Biochemist: Which surface of the target does this antibody Fv cover? The target is an Imm74 family immunity protein from Bacillales.

Its sequence is: MKIIGTSSYIKIQDFVGKSMIIEGEMIVNGFVAYKSSMTHWEEPNRHIIVSDEDRERLIKAVVEESKNKGFSIEFE

The starting binder is: VH: EVKLVESGGGLVKPGGSLKLSCTASGITLSRYYMSWVRQIPEKRLEWVASIFRSGSIYYPDSVKGRFTISRDNVRNILYLQMSSLRSEDTALYYCARNGYTDYWGQGTLVTVSS VL: DIVMTQAAFSNPVTLGTSASISCRSTKSFDEDDFYYNFYWYLQKPGQSPQLLIYQTTELASGVPDRFSSSGSGTDFTLRISRVEAEDVGVYYCAQDYLARVTFGGGTKLEIK

Predicted structure:
Amino acid sequence: MKIIGTSSYIKIQDFVGKSMIIEGEMIVNGFVAYKSSMTHWEEPNRHIIVSDEDRERLIKAVVEESKNKGFSIEFE
Amino acid sequence: EVKLVESGGGLVKPGGSLKLSCTASGITLSRYYMSWVRQIPEKRLEWVASIFRSGSIYYPDSVKGRFTISRDNVRNILYLQMSSLRSEDTALYYCARNGYTDYWGQGTLVTVSS
Amino acid sequence: DIVMTQAAFSNPVTLGTSASISCRSTKSFDEDDFYYNFYWYLQKPGQSPQLLIYQTTELASGVPDRFSSSGSGTDFTLRISRVEAEDVGVYYCAQDYLARVTFGGGTKLEIK
């Protein structure tokens, strides 16, 4: 999983190249991401439904990836 | 359809105060990073305030201590309270949601002149 | 603050040919910078700014793929293939680092 961050959102990309924008807010040495913004994949994959199970799986993967880089991403 | 409409601009003397409003439809302002950006006529853009969903607020040094961003979540309105106005604050003031997709209003003109 | 510098005018171009618009930042781009983001905006005459590019290379929704963008170090470039009359306007670069935003002075696209 690839994570690109800004002060107000992160962009995640899975291995097959689907991407999602997740809104949030920077904190000291970290980021707080909003689960409620995980509503759809970016084009061309917007038609693929983001289920609650997909959301939780993506959250787990993001948290694990950030932990390995010494950077805290929290979800609310 | 998202629509942002700014109001409250006008002519004010140096040292004066003015409160700008941004009325929104099609978007719930309290859920998003929102900003005020100004443009000196036919010239550069300048960010002047932002507010995050959590209520965290940021200003550039040029306006810090003189401008206050706030929002009314019930009425879905974003505000910019400006005080100690100077001639260099003369600009068209936009309300915006910025980022990977953005919305801008049409702006409200503030003129600070003697 | 991070300063973004643009020339006030592009080199004049003939309709249907390519144009380039440059922007220089006082902060070197590092793809590992988590809080850094780079944007291109277009402001057409009489209109509000509109987003063209975010995260240095990503096309905003509804922007034609004849627009492209790249960046390396302190240098960023917007390219427009097959310039059309509706591309006339002022192009602004912008950056956001640690929630502090700065814009370039804008580059006016000129048509021969």

Structural biologist: It covers the strands and loops from I4 to K11 and from I21 to Y34, along with E42, F71 and I73. Target residues have no prefix, while H: and L: mark the binder's heavy and light chains, each numbered sequentially. Every structure and effect on binding here is computed by a predictive model, and none is measured. Each design modifies the running best, initially the starting binder, and only improvements are carried forward.

Biochemist: What do H:S56T, H:Y100D, L:F34R and L:A99S do together?

Structural biologist: They are predicted to weaken binding. In CDR-H3, H:Y100 lies against Y9, I21 and E23 and hydrogen-bonds to E23; aspartate loses E23 and brings negative charge near E42. In CDR-L1, L:F34 nestles among G5, I10, F31, F71 and I73, whereas arginine keeps only F71. Charge probably suits that greasy patch poorly, but the whole binder shifts, and no single replacement can be blamed.

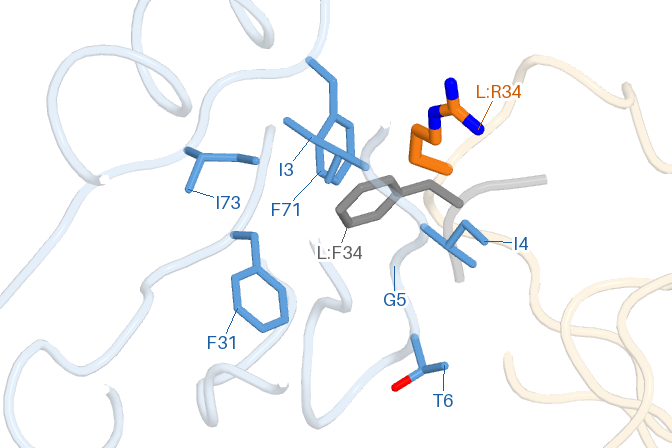
L:F34R near G5, F31, F71 and I73, with the old side chain gray, the new one orange and target residues blue. Here and below, any dashes link polar atoms that lie close in one sampled model; a bond that most other predictions lack is treated as absent in the text.

Biochemist: How about L:N37R with L:A99G?

Structural biologist: That is a predicted loss. L:N37, in CDR-L1, hydrogen-bonds to Y9, while the longer arginine bonds to the G5 backbone instead. In CDR-L3, glycine lacks alanine's methyl group and gives up most of the contact with M26. Either change could be responsible.

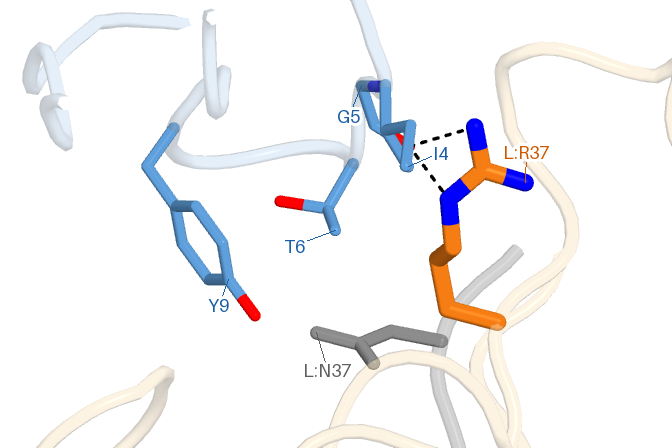
L:N37R beside G5, T6 and Y9.

Biochemist: And H:F52H with H:S56Y, in CDR-H2?

Structural biologist: This design is far less likely to bind, by the model. H:F52 normally rests on S7, S8 and E25, and H:S56 hydrogen-bonds to E25. A more polar ring and a bulky neighbour may fit badly there, but the binder cannot be placed reliably enough to tell.

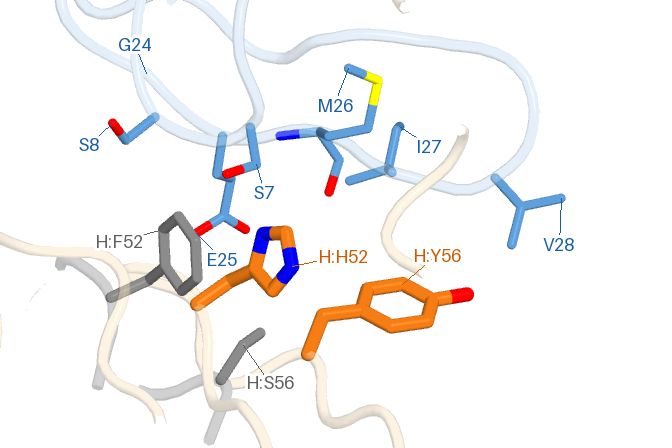
H:F52H and H:S56Y with S7, S8, E25 and M26.

Biochemist: What comes of H:S56D, H:Y58W, L:Y54F and L:L98V?

Structural biologist: Predicted binding is greatly reduced. There is no dependable new structure, so the old contacts are the only guide. Aspartate would put an acid where H:S56 bonds to the acidic E25, and phenylalanine lacks the hydroxyl that framework residue L:Y54 offers E42. The other replacements alter side chains near M26 and may also contribute.

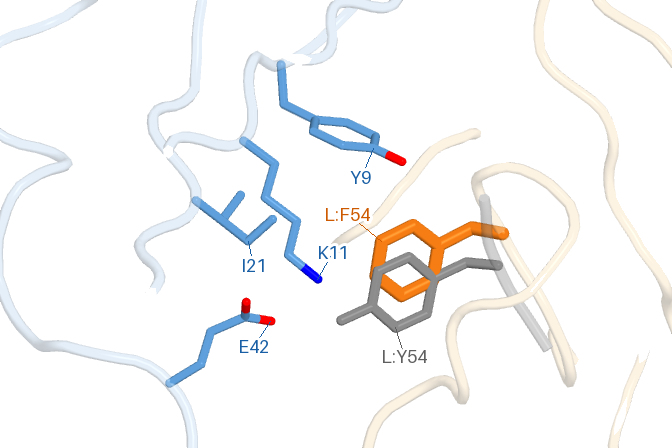
L:Y54F with K11, I21 and E42.

Biochemist: What about L:Y35L plus L:Y54A?

Structural biologist: The result is expected to be a weaker binder. L:Y35, in CDR-L1, touches M26 and F71 and hydrogen-bonds to the backbone of I27 and G30. Leucine's side chain cannot make such bonds, nor can alanine's bond to E42. That is a plausible cause, though the new arrangement is uncertain.

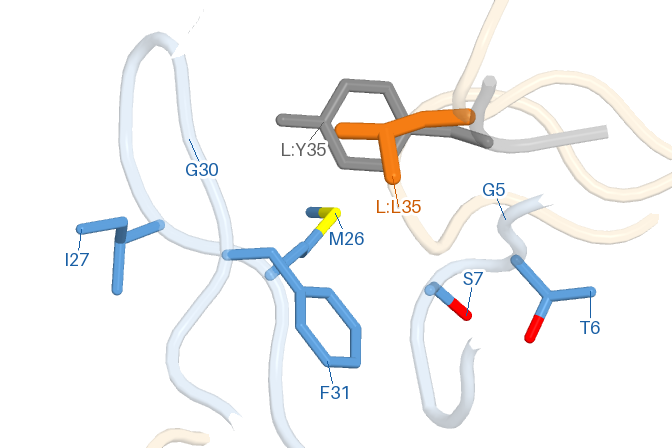
L:Y35L near M26, I27 and G30.

Biochemist: How does a design with H:Y32S, H:Y100S, L:F34T and L:Y35S fare?

Structural biologist: Predicted binding is reduced. Small polar side chains replace the rings covering E23 on one side and F71 on the other. They presumably fill that space poorly, but the model does not settle on a binding position.

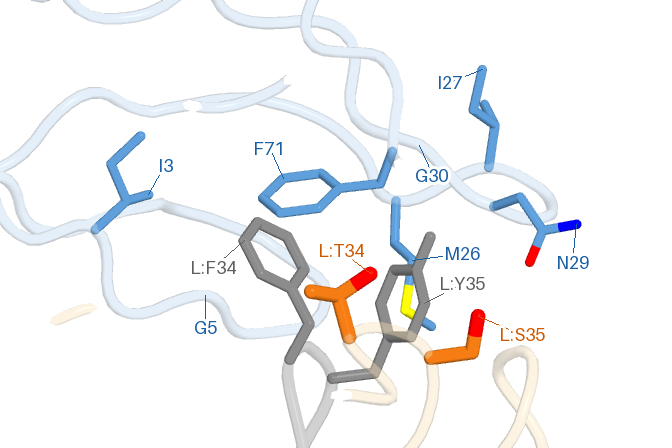
L:F34T and L:Y35S with G5, M26 and F71.

Biochemist: And L:F34I alone?

Structural biologist: It is predicted to weaken binding. Isoleucine retains the main-chain hydrogen bond with T6 and contact with G5 and F71, but misses I10, F31 and I73. Neighbouring L:Y35 also loses F71. Being hydrophobic is apparently not enough; the patch seems to need the reach and breadth of the ring.

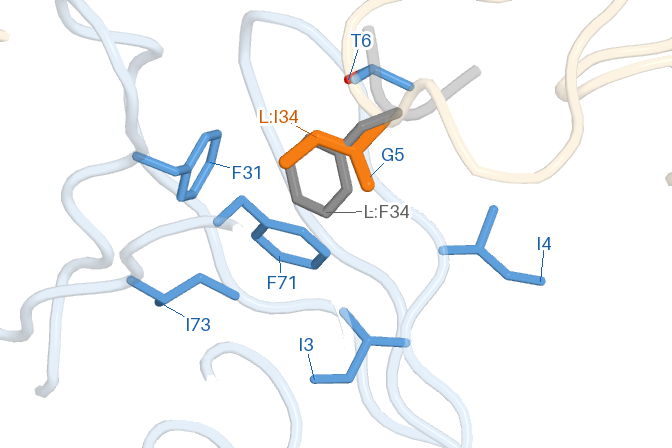
L:F34I with G5, T6, F31, F71 and I73.

Biochemist: What does H:R53L do in CDR-H2?

Structural biologist: Predicted binding is essentially unchanged. Leucine leans on the target's Y34 just as arginine does, suggesting that this contact depends more on hydrocarbon than on positive charge. The running best keeps arginine.

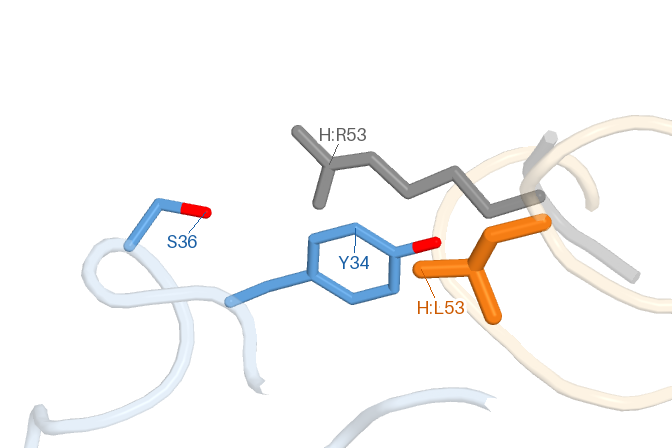
H:R53L beside the target's Y34 and S36.

Biochemist: What happens with H:F52K and L:D96E?

Structural biologist: There is a large predicted loss. Flexible, charged lysine replaces the ring over S7, S8 and E25, while glutamate lengthens the CDR-L3 acid that hydrogen-bonds to S7. Both could disturb the fit around S7, although no trustworthy placement emerges to show it.

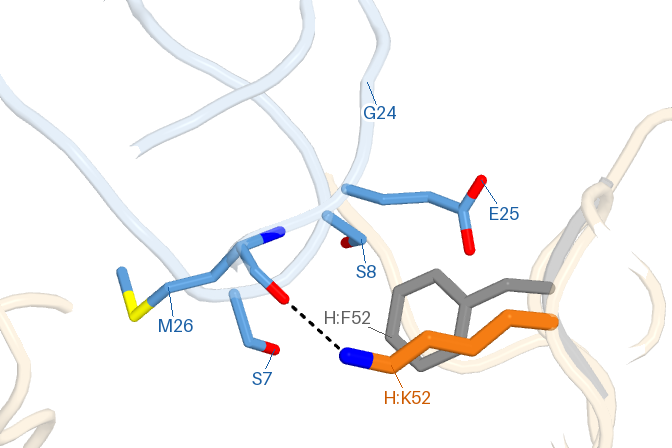
H:F52K with S7, S8 and E25.

Biochemist: How about H:Y32H with L:L98K?

Structural biologist: This is expected to be a stronger binder, and it becomes the running best. In CDR-H1, tyrosine only rests against E23, whereas histidine hydrogen-bonds to it. In CDR-L3, leucine hardly reaches M26, while lysine lies against it, probably using its long hydrocarbon stem. Either or both could account for the gain.

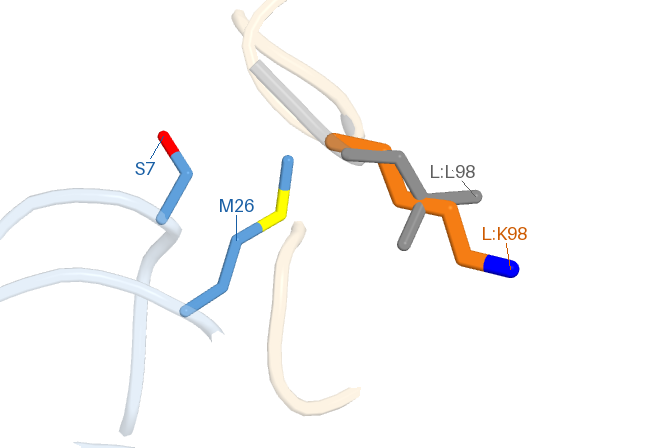
L:L98K near S7 and M26.

Biochemist: And L:N37D on that background?

Structural biologist: It is predicted to strengthen binding and is carried forward. Aspartate preserves asparagine's contact with T6 and hydrogen bond to Y9, and adds packing against Y9. A carboxylate of nearly the same size may be a better acceptor for the tyrosine hydroxyl.

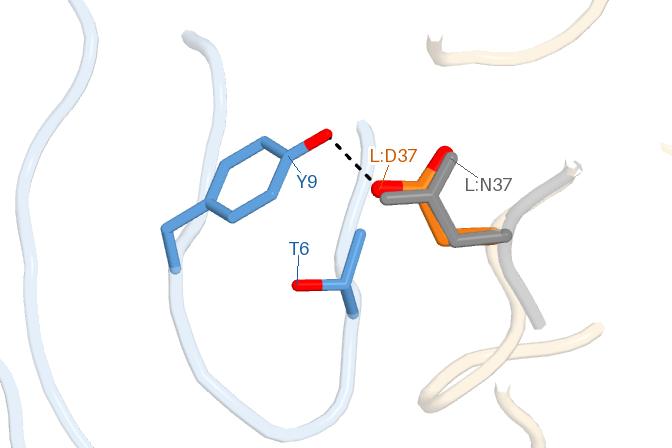
L:N37D beside T6 and Y9.

Biochemist: What follows from H:R53E and L:Y35N?

Structural biologist: The design is less likely to bind, by the model. Glutamate still touches the target's Y34, but loses the hydrogen bond arginine makes to S36 in the running best and sits near the like-charged E23. Asparagine keeps M26 and bonds to the T6 backbone, yet gives up F71 and the bonds to I27 and G30. Repulsion and the missing ring may both matter.

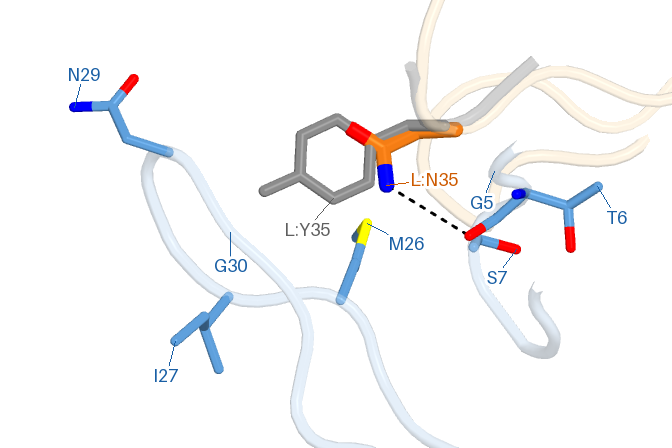
L:Y35N with T6, M26, I27 and G30.

Biochemist: What about H:L29V, in CDR-H1?

Structural biologist: Predicted binding stays about the same. Neither side chain makes lasting contact with the target, and leucine remains.

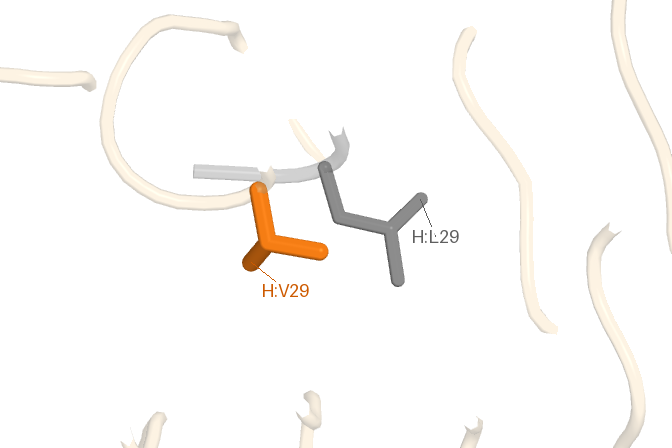
H:L29V, with no target residue close enough to draw.

Biochemist: How do H:S56T, H:Y58H, H:N98L and L:A60G fare?

Structural biologist: They give a predicted gain, and all enter the running best. The contacts do not explain it. Threonine loses serine's hydrogen bond to E25, and histidine only grazes M26, where tyrosine made fuller contact. H:L98 in CDR-H3 and L:G60 in CDR-L2, like their predecessors, have no consistent target contact. An effect on loop shape is possible, but speculative.

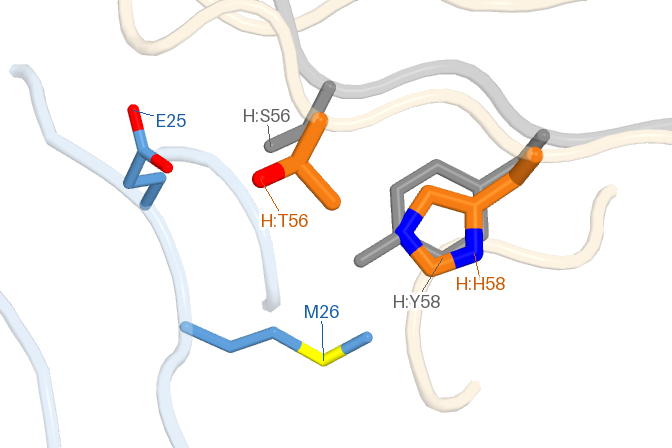
H:S56T and H:Y58H near E25 and M26.

Biochemist: And H:F52L by itself?

Structural biologist: Predicted binding is reduced. Leucine keeps E25 but no longer covers S7 and S8. Elsewhere, H:H32 loses its bond to E23 and L:Q55 its contact with K11. The flat ring seems to span neighbouring stretches of the target in a way a branched chain cannot.

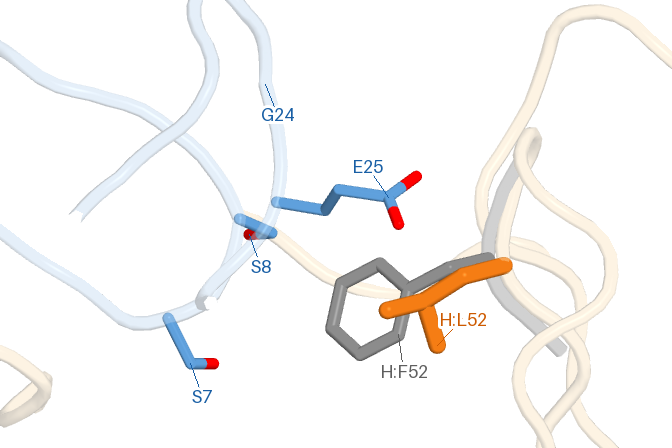
H:F52L with S7, S8 and E25.

Biochemist: What about H:F52I together with H:R53Y?

Structural biologist: That design is expected to be a much weaker binder. Isoleucine also loses S7 and S8, and L:Q55 again leaves K11. Tyrosine maintains arginine's contact with the target's Y34. The missing phenylalanine probably contributes, but the contacts do not show why this loss is so large.

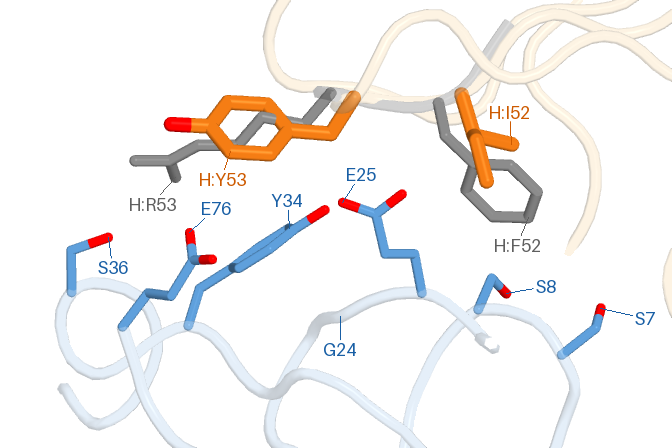
H:F52I and H:R53Y with the target's S7, S8, E25 and Y34.

Biochemist: Which design is best overall?

Structural biologist: The one carrying H:Y32H, H:S56T, H:Y58H, H:N98L, L:N37D, L:A60G and L:L98K. By the model, it is far more likely to bind than the start, and its interface is predicted with confidence.

Its sequence is: VH: EVKLVESGGGLVKPGGSLKLSCTASGITLSRHYMSWVRQIPEKRLEWVASIFRSGTIHYPDSVKGRFTISRDNVRNILYLQMSSLRSEDTALYYCARLGYTDYWGQGTLVTVSS VL: DIVMTQAAFSNPVTLGTSASISCRSTKSFDEDDFYYDFYWYLQKPGQSPQLLIYQTTELGSGVPDRFSSSGSGTDFTLRISRVEAEDVGVYYCAQDYKARVTFGGGTKLEIK

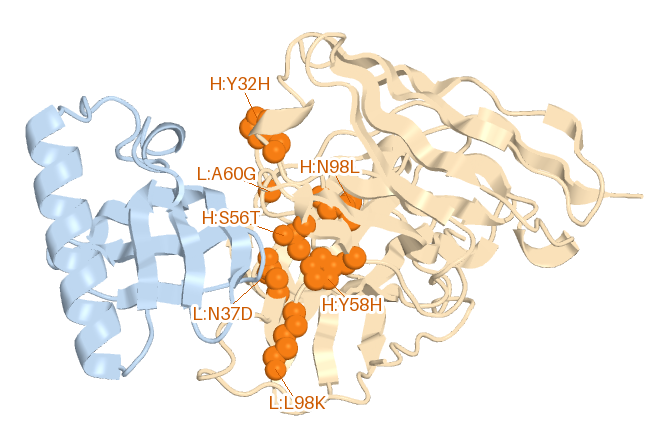
The whole final complex, with the target pale blue, the binder pale orange and side chains that differ from the start as orange spheres.

Biochemist: So what does this target want from a binder?

Structural biologist: The predictions favor aromatic rings at the main packing sites. Single replacements support L:F34 in the hydrophobic patch around F31 and F71, and H:F52 across S7, S8 and E25. The tyrosines L:Y35 and H:Y100 combine packing with hydrogen bonds and also look worth keeping, though that evidence comes from combined replacements.

Around them, the predictions favor matched polar groups, most clearly a short acid, L:D37, facing Y9. H:H32 at E23 and L:K98 on M26 are favored as a pair. The best design also retains salt bridges from H:R97 to E23 and L:E58 to K11, and hydrogen bonds from H:S54 to E25, L:Y54 to E42 and L:D96 to S7, none tested alone. Leucine is tolerated in place of H:R53.

Designs fare worse in the predictions when they trade the central rings for smaller or charged side chains, lengthen the short polar residues facing Y9 and S7, or bring new acids near E23, E25 or E42.